The target is the sugar fermentation stimulation protein homolog from Caldivirga maquilingensis, or possibly one domain of it. The site is a largely hydrophobic patch formed by its C-terminal tail and the neighbouring strands, loops and helix. The binder is a 122-residue nanobody.

Target sequence: MLGFTINKPDVEGVFIKRINRFLGIGLINGVESLVHIHDPGRLKELLKPGIKFYAYHKDSGKTRFYLTAVDLGNELVLINSAIHNNVAAWLIENGLILKGYEVLRREPRFSGGRFDLMLKSPKGGYTMVEVKGVTLEEDGVAKFPDAPTLRGARHMIKLAKAIEEGYEAYVIFLVLRSNALLFTPNVSLDPRFSNALKYAIEHGVKVLAYKLALTRDWVLLPMGRVNVIL

Starting nanobody: EVQVVESGGGLVQPGGSLRLSCAASGFTFSEYVDALGWYRQAPGNQHERVAIIFKDGSTYYPDSVKGRFTISRDNAKNTGYLQMNSLKSEDTAVYYCATFGEIGDVFYLTYWGQGTQVTVSS

In silico complex, binder last:
């Protein structure tokens, strides 16, 4: 079965508490240990005391363990924003989304900043892409963001500017919850992001939400597109 | 005049059933309705999405109604339906039909009605 393989985690543990946005404490082999969290979301439904997690051992910096997934029992959820761009590129390269597009560049420069990907379209033009990982799911509805994100709102405005300059533009939401049936912006949490997304769409930015499920064999399985409701 | 009109609400005992209808006038479902939804609002609460049916036949239900509510549409009659079974007092609300158009793979609200009251007396 076609899927994006991630490296098998080195250790598993039981989550104790979050110290701050980027650090938590977990019980690994009976020892309370610092665990790095590379996801800006609040993750309140995922990072609960007592939840089973998986991590990589990391020999750099203050943090020795790097959280990569939590085990909810009925699903594994990837908690590693560092690989989102690679997953999106892999989906495109394998024709699972944006069939006929070619990934030309990662982190292309644009207007004093960067996007996540640049593509060559089958029509010959260039396409700018922002990638957003989505781990918040409430009652079958995947929502972005899980914390207010001024940066995310600015990215939507920047995508609209790319349209004005003759590029195509996409925002790709990677829905990392297997039970999600819909995607919608999290209006109540972040009305600014929601308004920026609507503005971008009105200016021609295209939106794609695509679901992946993490298997017990450490493979992200493509699960197809998810309908976007505004 | 373009509109959607809900009907079929009323008073029902717990455990009972109702079938809501959403009739379109001034436009056709097959041409203009890419998704059909039912929303509800109880006093003091925000609107809650309770069912959506997309043009490919796929559906959404929240856990609170899953297995009890069934959305359908009949393009020939320009009518959508919500079959509500095993009703509970918590289902008491005004129910609104909503239609959606699709632009660039995103579904946008196009029309909604004035609502029909459903009251489940305990």
């Amino acid at each position: 079965m076609l899927g994006f393989t991630i490296n098998k985690p080195d250790v598993e543990g039981v989550f104790i508490k979050r110290i701050n946005r980027f650090l938590g404490i977990g019980l690994i082999n009976g020892v309370e240990s610092l665990v790095h969290i590379h996801d800006p979301g609040r993750l309140k439904e995922l990072l609960k005391p007592g939840i089973k997690f998986y991590a990589y051992h990391k020999d750099s910096g203050k943090t020795r363990f790097y959280l990569t997934a939590v085990d909810l029992g009925n699903e594994l959820v990837l908690i590693n924003s560092a690989i989102h761009n690679n997953v999106a590129a892999w989906l495109i390269e394998n024709g699972l989304i944006l069939k006929g597009y070619e990934v030309l560049r990662r982190e292309p420069r644009f207007s004093g900043g960067r996007f996540d990907l640049m593509l060559k379209s089958p029509k010959g033009g260039y396409t700018m892409v922002e990638v957003k990982g989505v781990t918040l799911e409430e009652d079958g509805v995947a929502k972005f963001p899980d914390a207010p994100t001024l940066r995310g709102a600015r990215h939507m405005i920047k995508l609209a500017k790319a349209i004005e300059e003759g590029y195509e533009a996409y925002v790709i939401f990677l829905v990392l919850r297997s039970n999600a049936l819909l995607f919608t912006p999290n209006v109540s949490l972040d009305p600014r992001f929601s308004n920026a997304l609507k503005y971008a769409i009105e200016h021609g930015v295209k939106v794609l939400a695509y679901k992946l499920a993490l298997t017990r064999d450490w493979v992200l399985l493509p699960m197809g597109r998810v309908n976007v409701i505004l | 005049e373009v509109q959607v009109v809900e009907s079929g609400g009323g008073l029902v005992q717990p455990g009972g059933s109702l079938r809501l209808s959403c009739a379109a006038s001034g436009f056709t479902f097959s041409e203009y309705v890419d998704a059909l939804g039912w929303y509800r609002q109880a006093p003091g609460n925000q609107h809650e999405r309770v069912a959506i049916i997309f043009k490919d036949g796929s559906t959404y239900y929240p856990d609170s109604v899953k297995g009890r509510f069934t959305i359908s549409r009949d393009n020939a009659k320009n009518t959508g339906y919500l079959q509500m079974n095993s009703l509970k007092s918590e289902d008491t609300a005004v129910y609104y039909c909503a239609t959606f158009g699709e632009i660039g793979d995103v579904f946008y609200l196009t029309y909604w009605g004035q609502g029909t009251q459903v009251t489940v007396s305990s």

Residues are numbered sequentially along each chain, not by an antibody scheme. All structures and outcomes here are predicted rather than measured, so real binding may differ. Each design makes one replacement in the template, meaning the best design so far.

## Design 1: F54T

Q: Binder Phe54, in CDR2, rests against target Leu182, Asn227 and Ile229. What does F54T do?

A: It underperforms in silico, so the template stays. Threonine only grazes Asn227 and is probably too short to reach the two hydrophobic side chains.

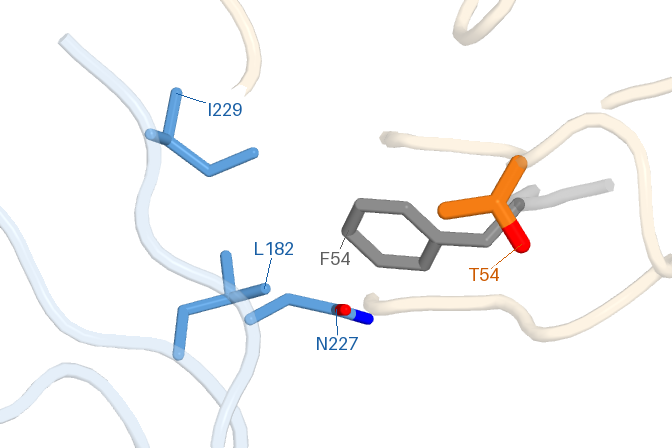
F54T beside target Leu182, Asn227 and Ile229, with the old side chain gray, the new one orange and target residues blue. In every panel, a dashed line is a polar contact in that particular model; some don't hold up in repeat predictions, and the text doesn't count them.

## Design 2: F54Q

Q: How does F54Q fare, putting a longer polar side chain where the ring meets target Leu182, Asn227 and Ile229?

A: It comes out far behind in the prediction and is dropped. No reliable bound arrangement emerges. An amide is likely a poor substitute for a ring against leucine and isoleucine.

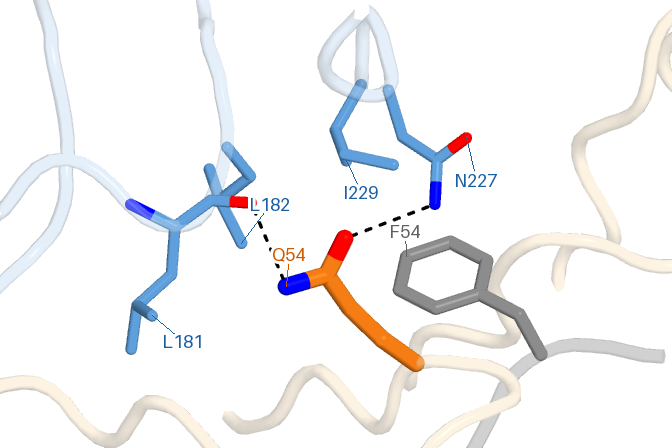
F54Q with target Leu181, Leu182, Asn227 and Ile229.

## Design 3: F107V

Q: Binder Phe107, in CDR3, lies against target Asn227 and Ile229, and its backbone hydrogen-bonds to those of Val228 and Leu230. What follows from F107V?

A: The design underperforms badly in silico, and Phe107 stays. The nanobody cannot be placed with confidence, perhaps because valine covers too little of the target's tail to support the backbone pairing.

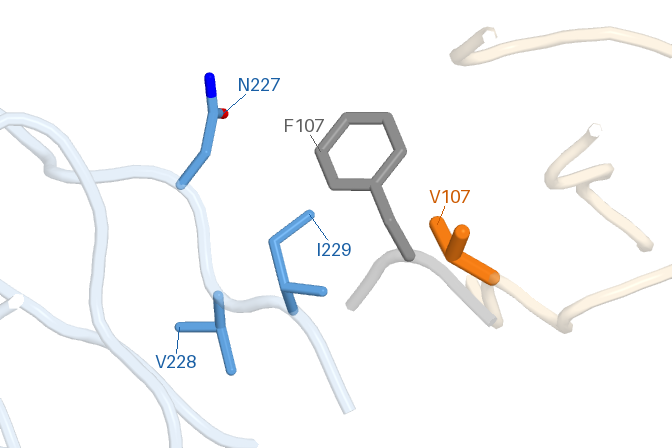
F107V laid onto the template's pose, with target Asn227, Val228 and Ile229.

## Design 4: F107M

Q: What if F107M offers target Asn227 and Ile229 a long, flexible hydrophobic chain instead of that ring?

A: This also falls far behind in the prediction and is set aside. Its position on the target is uncertain. Together with valine, methionine suggests that hydrophobicity alone is insufficient and that the broad, flat ring matters.

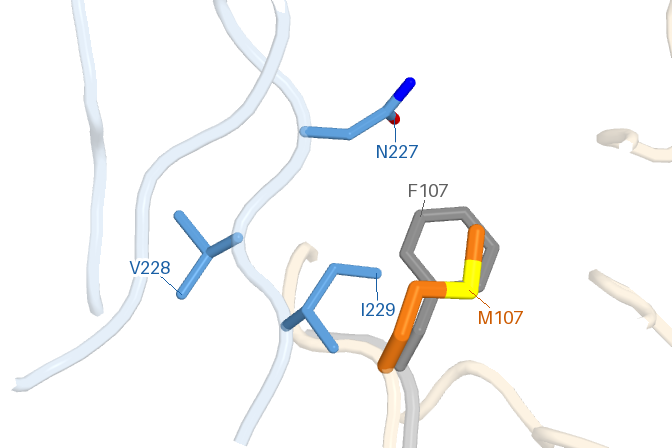
F107M with target Asn227, Val228 and Ile229.

## Design 5: S58Y

Q: Binder Ser58, in CDR2, just brushes target Asn227. What is the effect of S58Y?

A: It underperforms by a wide margin in silico, so serine remains. There is no dependable complex to inspect, but tyrosine may be too bulky for this spot.

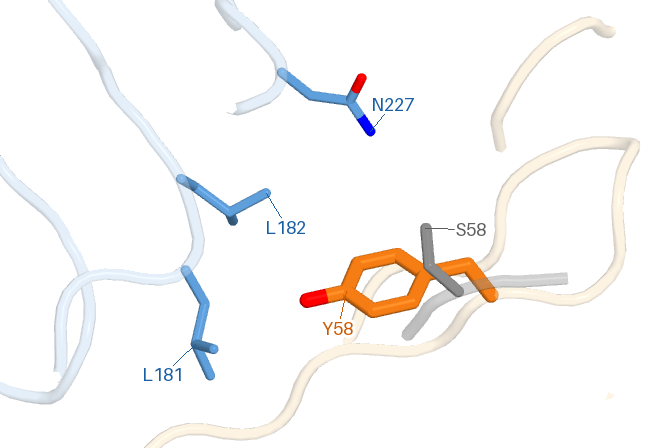
S58Y with target Leu181, Leu182 and Asn227.

## Design 6: D105G

Q: Binder Asp105, in CDR3, sits against target Arg225 and forms a salt bridge with it. How does D105G compare?

A: It comes out ahead in the prediction and becomes the template. The salt bridge is gone, and Gly105 only skims target Val207 and Val228. Glycine's small size and backbone freedom may let the loop settle more comfortably, outweighing the lost charge pair.

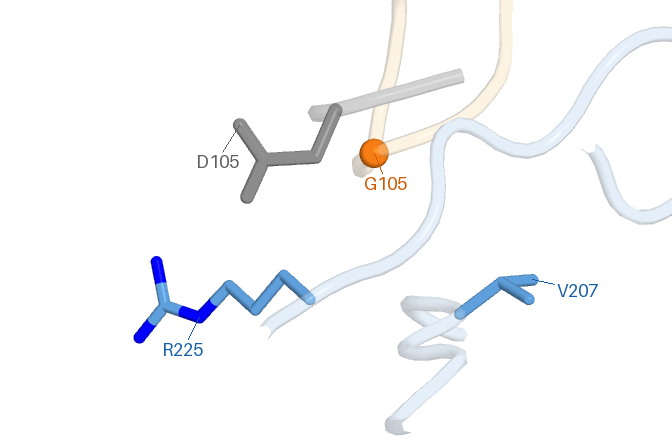
D105G with target Val207 and Arg225.

## Design 7: F54L

Q: With Gly105 in place, binder Phe54 still contacts target Leu182, Asn227 and Ile229. What does the aliphatic replacement F54L do?

A: In silico it underperforms heavily and is not kept. No trustworthy placement results. Leucine is hydrophobic but plausibly lacks the reach to span these three residues.

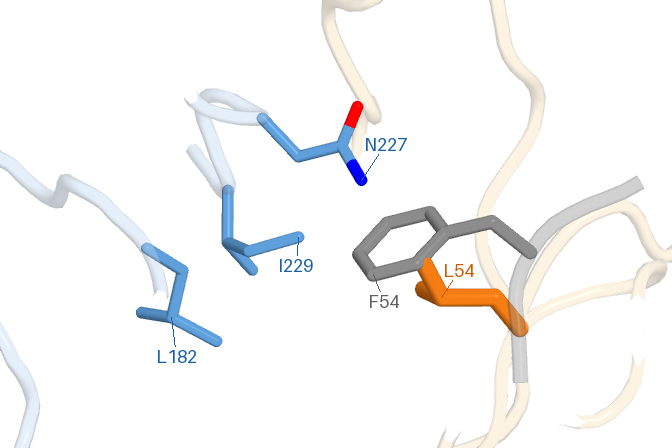
F54L with target Leu182, Asn227 and Ile229.

## Design 8: L109P

Q: Binder Leu109, in CDR3, has no consistent contact with the target. What comes of L109P?

A: It outperforms the template in silico and is carried forward alongside Gly105. Pro109 makes only glancing contact with target Leu230, which hardly explains the gain. Proline may instead restrain the loop in a suitable shape.

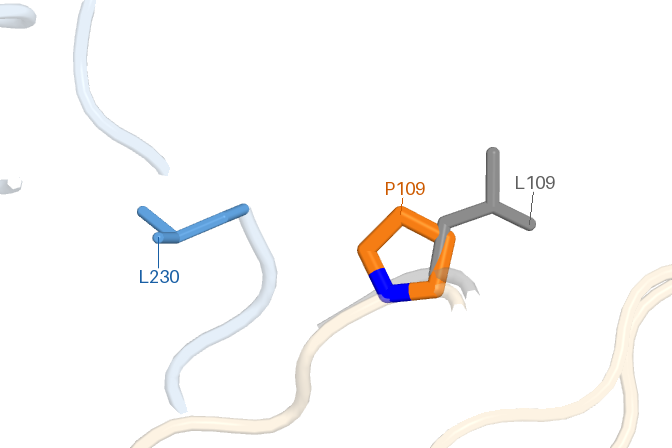
L109P with target Leu230.

## Design 9: I52L

Q: Binder Ile52, in CDR2, leans on target Ile229. What happens when I52L moves the side chain's branch point?

A: The two designs finish about level in the prediction, and Ile52 stays. Leu52 reaches target Leu182 as well as Ile229, and binder Pro109 settles against target Leu230, but binder Phe54 loses its contact with Ile229. These changes may cancel.

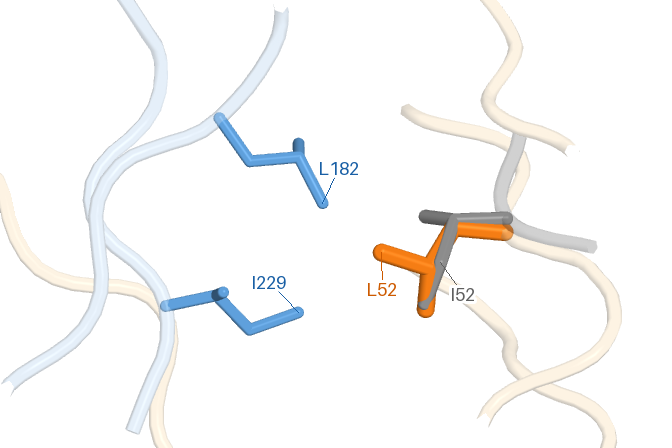
I52L with target Leu182 and Ile229.

## Design 10: S58A

Q: S58A removes the hydroxyl from binder Ser58, which lightly touches target Asn227. How does it fare?

A: It roughly ties in silico, leaving the template unchanged. Alanine makes no lasting target contact, so the hydroxyl seems to contribute little. Given the tyrosine result, small size probably matters more here.

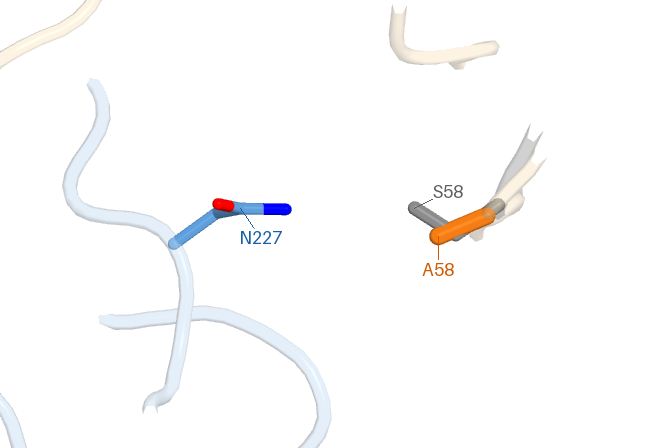
S58A with target Asn227.

## Design 11: F54L

Q: The template now carries Gly105 and Pro109. What does F54L do here, replacing the ring against target Leu182, Asn227 and Ile229?

A: It lands far behind in the prediction and is discarded. Leu54 only grazes Asn227 and Ile229, and the nanobody shifts. The backbone of binder Gly104 gains a hydrogen bond to target Arg225, and that of Gly105 gains one to the backbone of target Val228. However, binder Tyr60 loses its hydrogen bond to the target's Asp139 backbone and its packing against Gly140 and Val141. Phe54 may therefore help hold CDR2 in place.

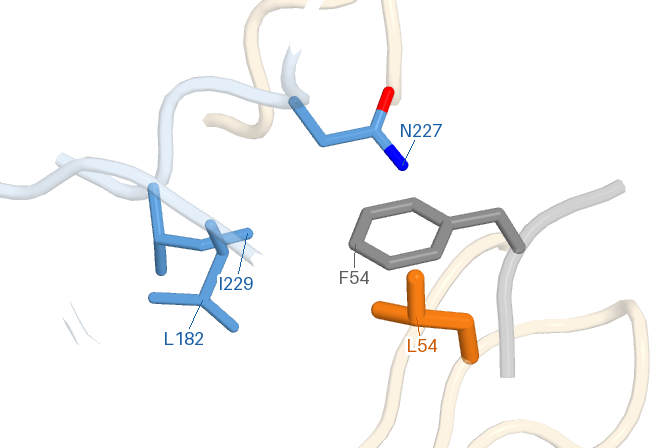
F54L with target Leu182, Asn227 and Ile229.

## Design 12: Y108I

Q: Binder Tyr108, in CDR3, lies against target Ile201 and Leu230. What is the result of Y108I?

A: The prediction puts it ahead, making it the new template. Ile108 keeps the Leu230 contact but gives up Ile201, while binder Pro109 now also presses against Leu230. A compact aliphatic side chain may let both residues fit around the target's terminal leucine.

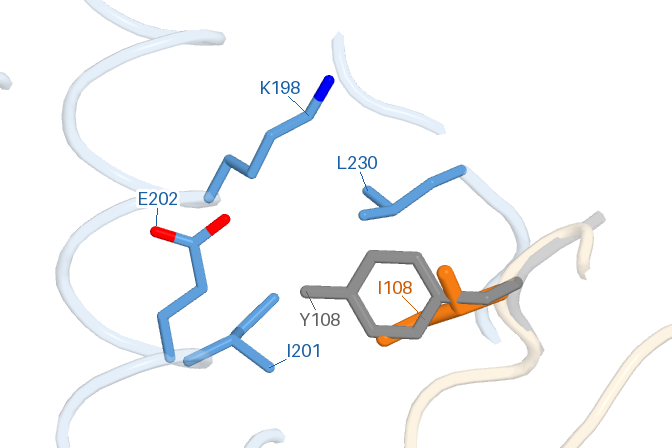
Y108I with target Lys198, Ile201, Glu202 and Leu230.

## Design 13: F54L

Q: With Ile108 added, binder Phe54 continues to meet target Leu182, Asn227 and Ile229. How does F54L compare in this setting?

A: It underperforms in silico, and Phe54 is retained. Leu54 contacts only Asn227, so the loss of both hydrophobic partners is the likely cost.

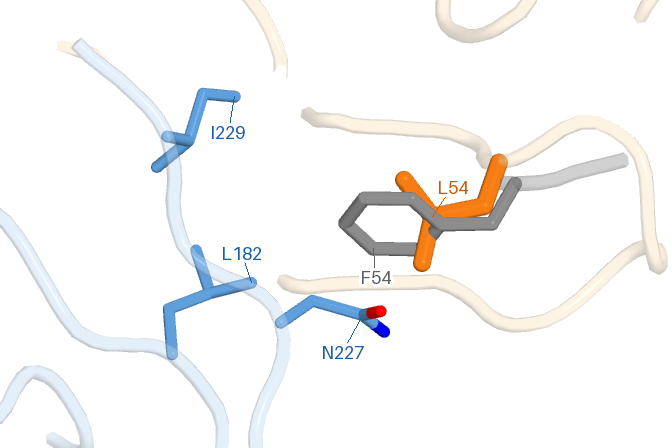
F54L with target Leu182, Asn227 and Ile229.

## Design 14: G105V

Q: Binder Gly105 skims target Val207 and Val228. What does G105V do by adding a branched side chain?

A: It comes out far behind in the prediction, so glycine stays. Val105 makes only faint contacts with target Val207, Leu208, Arg225 and Val228, and binder Gly104 loses its backbone hydrogen bond to Val207. Valine probably restricts the loop shape that this bond requires.

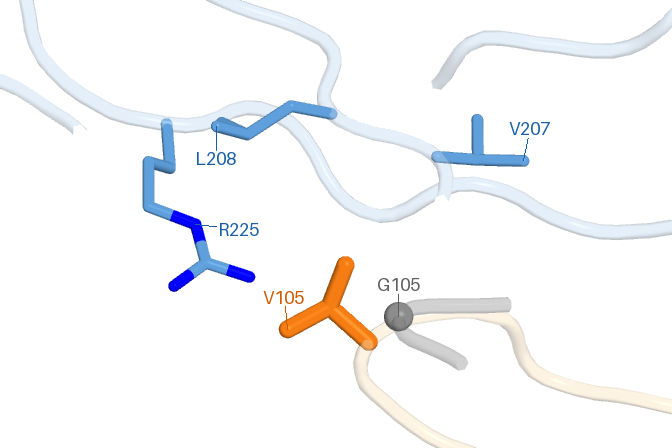
G105V with target Val207, Leu208 and Arg225.

## What the target favors

The best design overall is design 12, which combines D105G, L109P and Y108I. It far outperforms the starting nanobody in silico, and its interface is predicted with confidence.

Final nanobody: EVQVVESGGGLVQPGGSLRLSCAASGFTFSEYVDALGWYRQAPGNQHERVAIIFKDGSTYYPDSVKGRFTISRDNAKNTGYLQMNSLKSEDTAVYYCATFGEIGGVFIPTYWGQGTQVTVSS

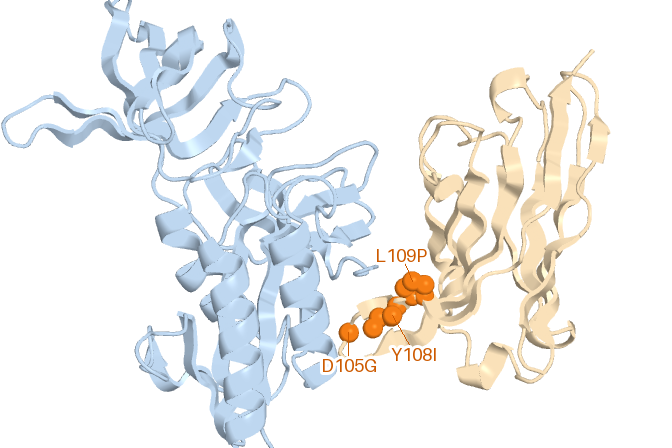
The final complex, with the target pale blue, the binder pale orange and the replacements D105G, L109P and Y108I as orange spheres.

The predictions favor phenylalanine at binder positions 54 and 107. Both rings cover target Asn227 and Ile229, Phe54 also reaches Leu182, and the Phe107 backbone pairs with the target's tail. Binder Tyr60, Phe100 and Val106 add further packing, although no design varies them.

In CDR3, the modelled preference is for glycine at 105, beside the Gly104 backbone bond to target Val207, and for isoleucine at 108 and proline at 109 against target Leu230. Binder position 52 accepts isoleucine or leucine, and 58 accepts serine or alanine. The predictions argue against non-aromatic replacements at 54 or 107, a bulky ring at 58 and valine at 105, where even a salt-bridging aspartate trails glycine.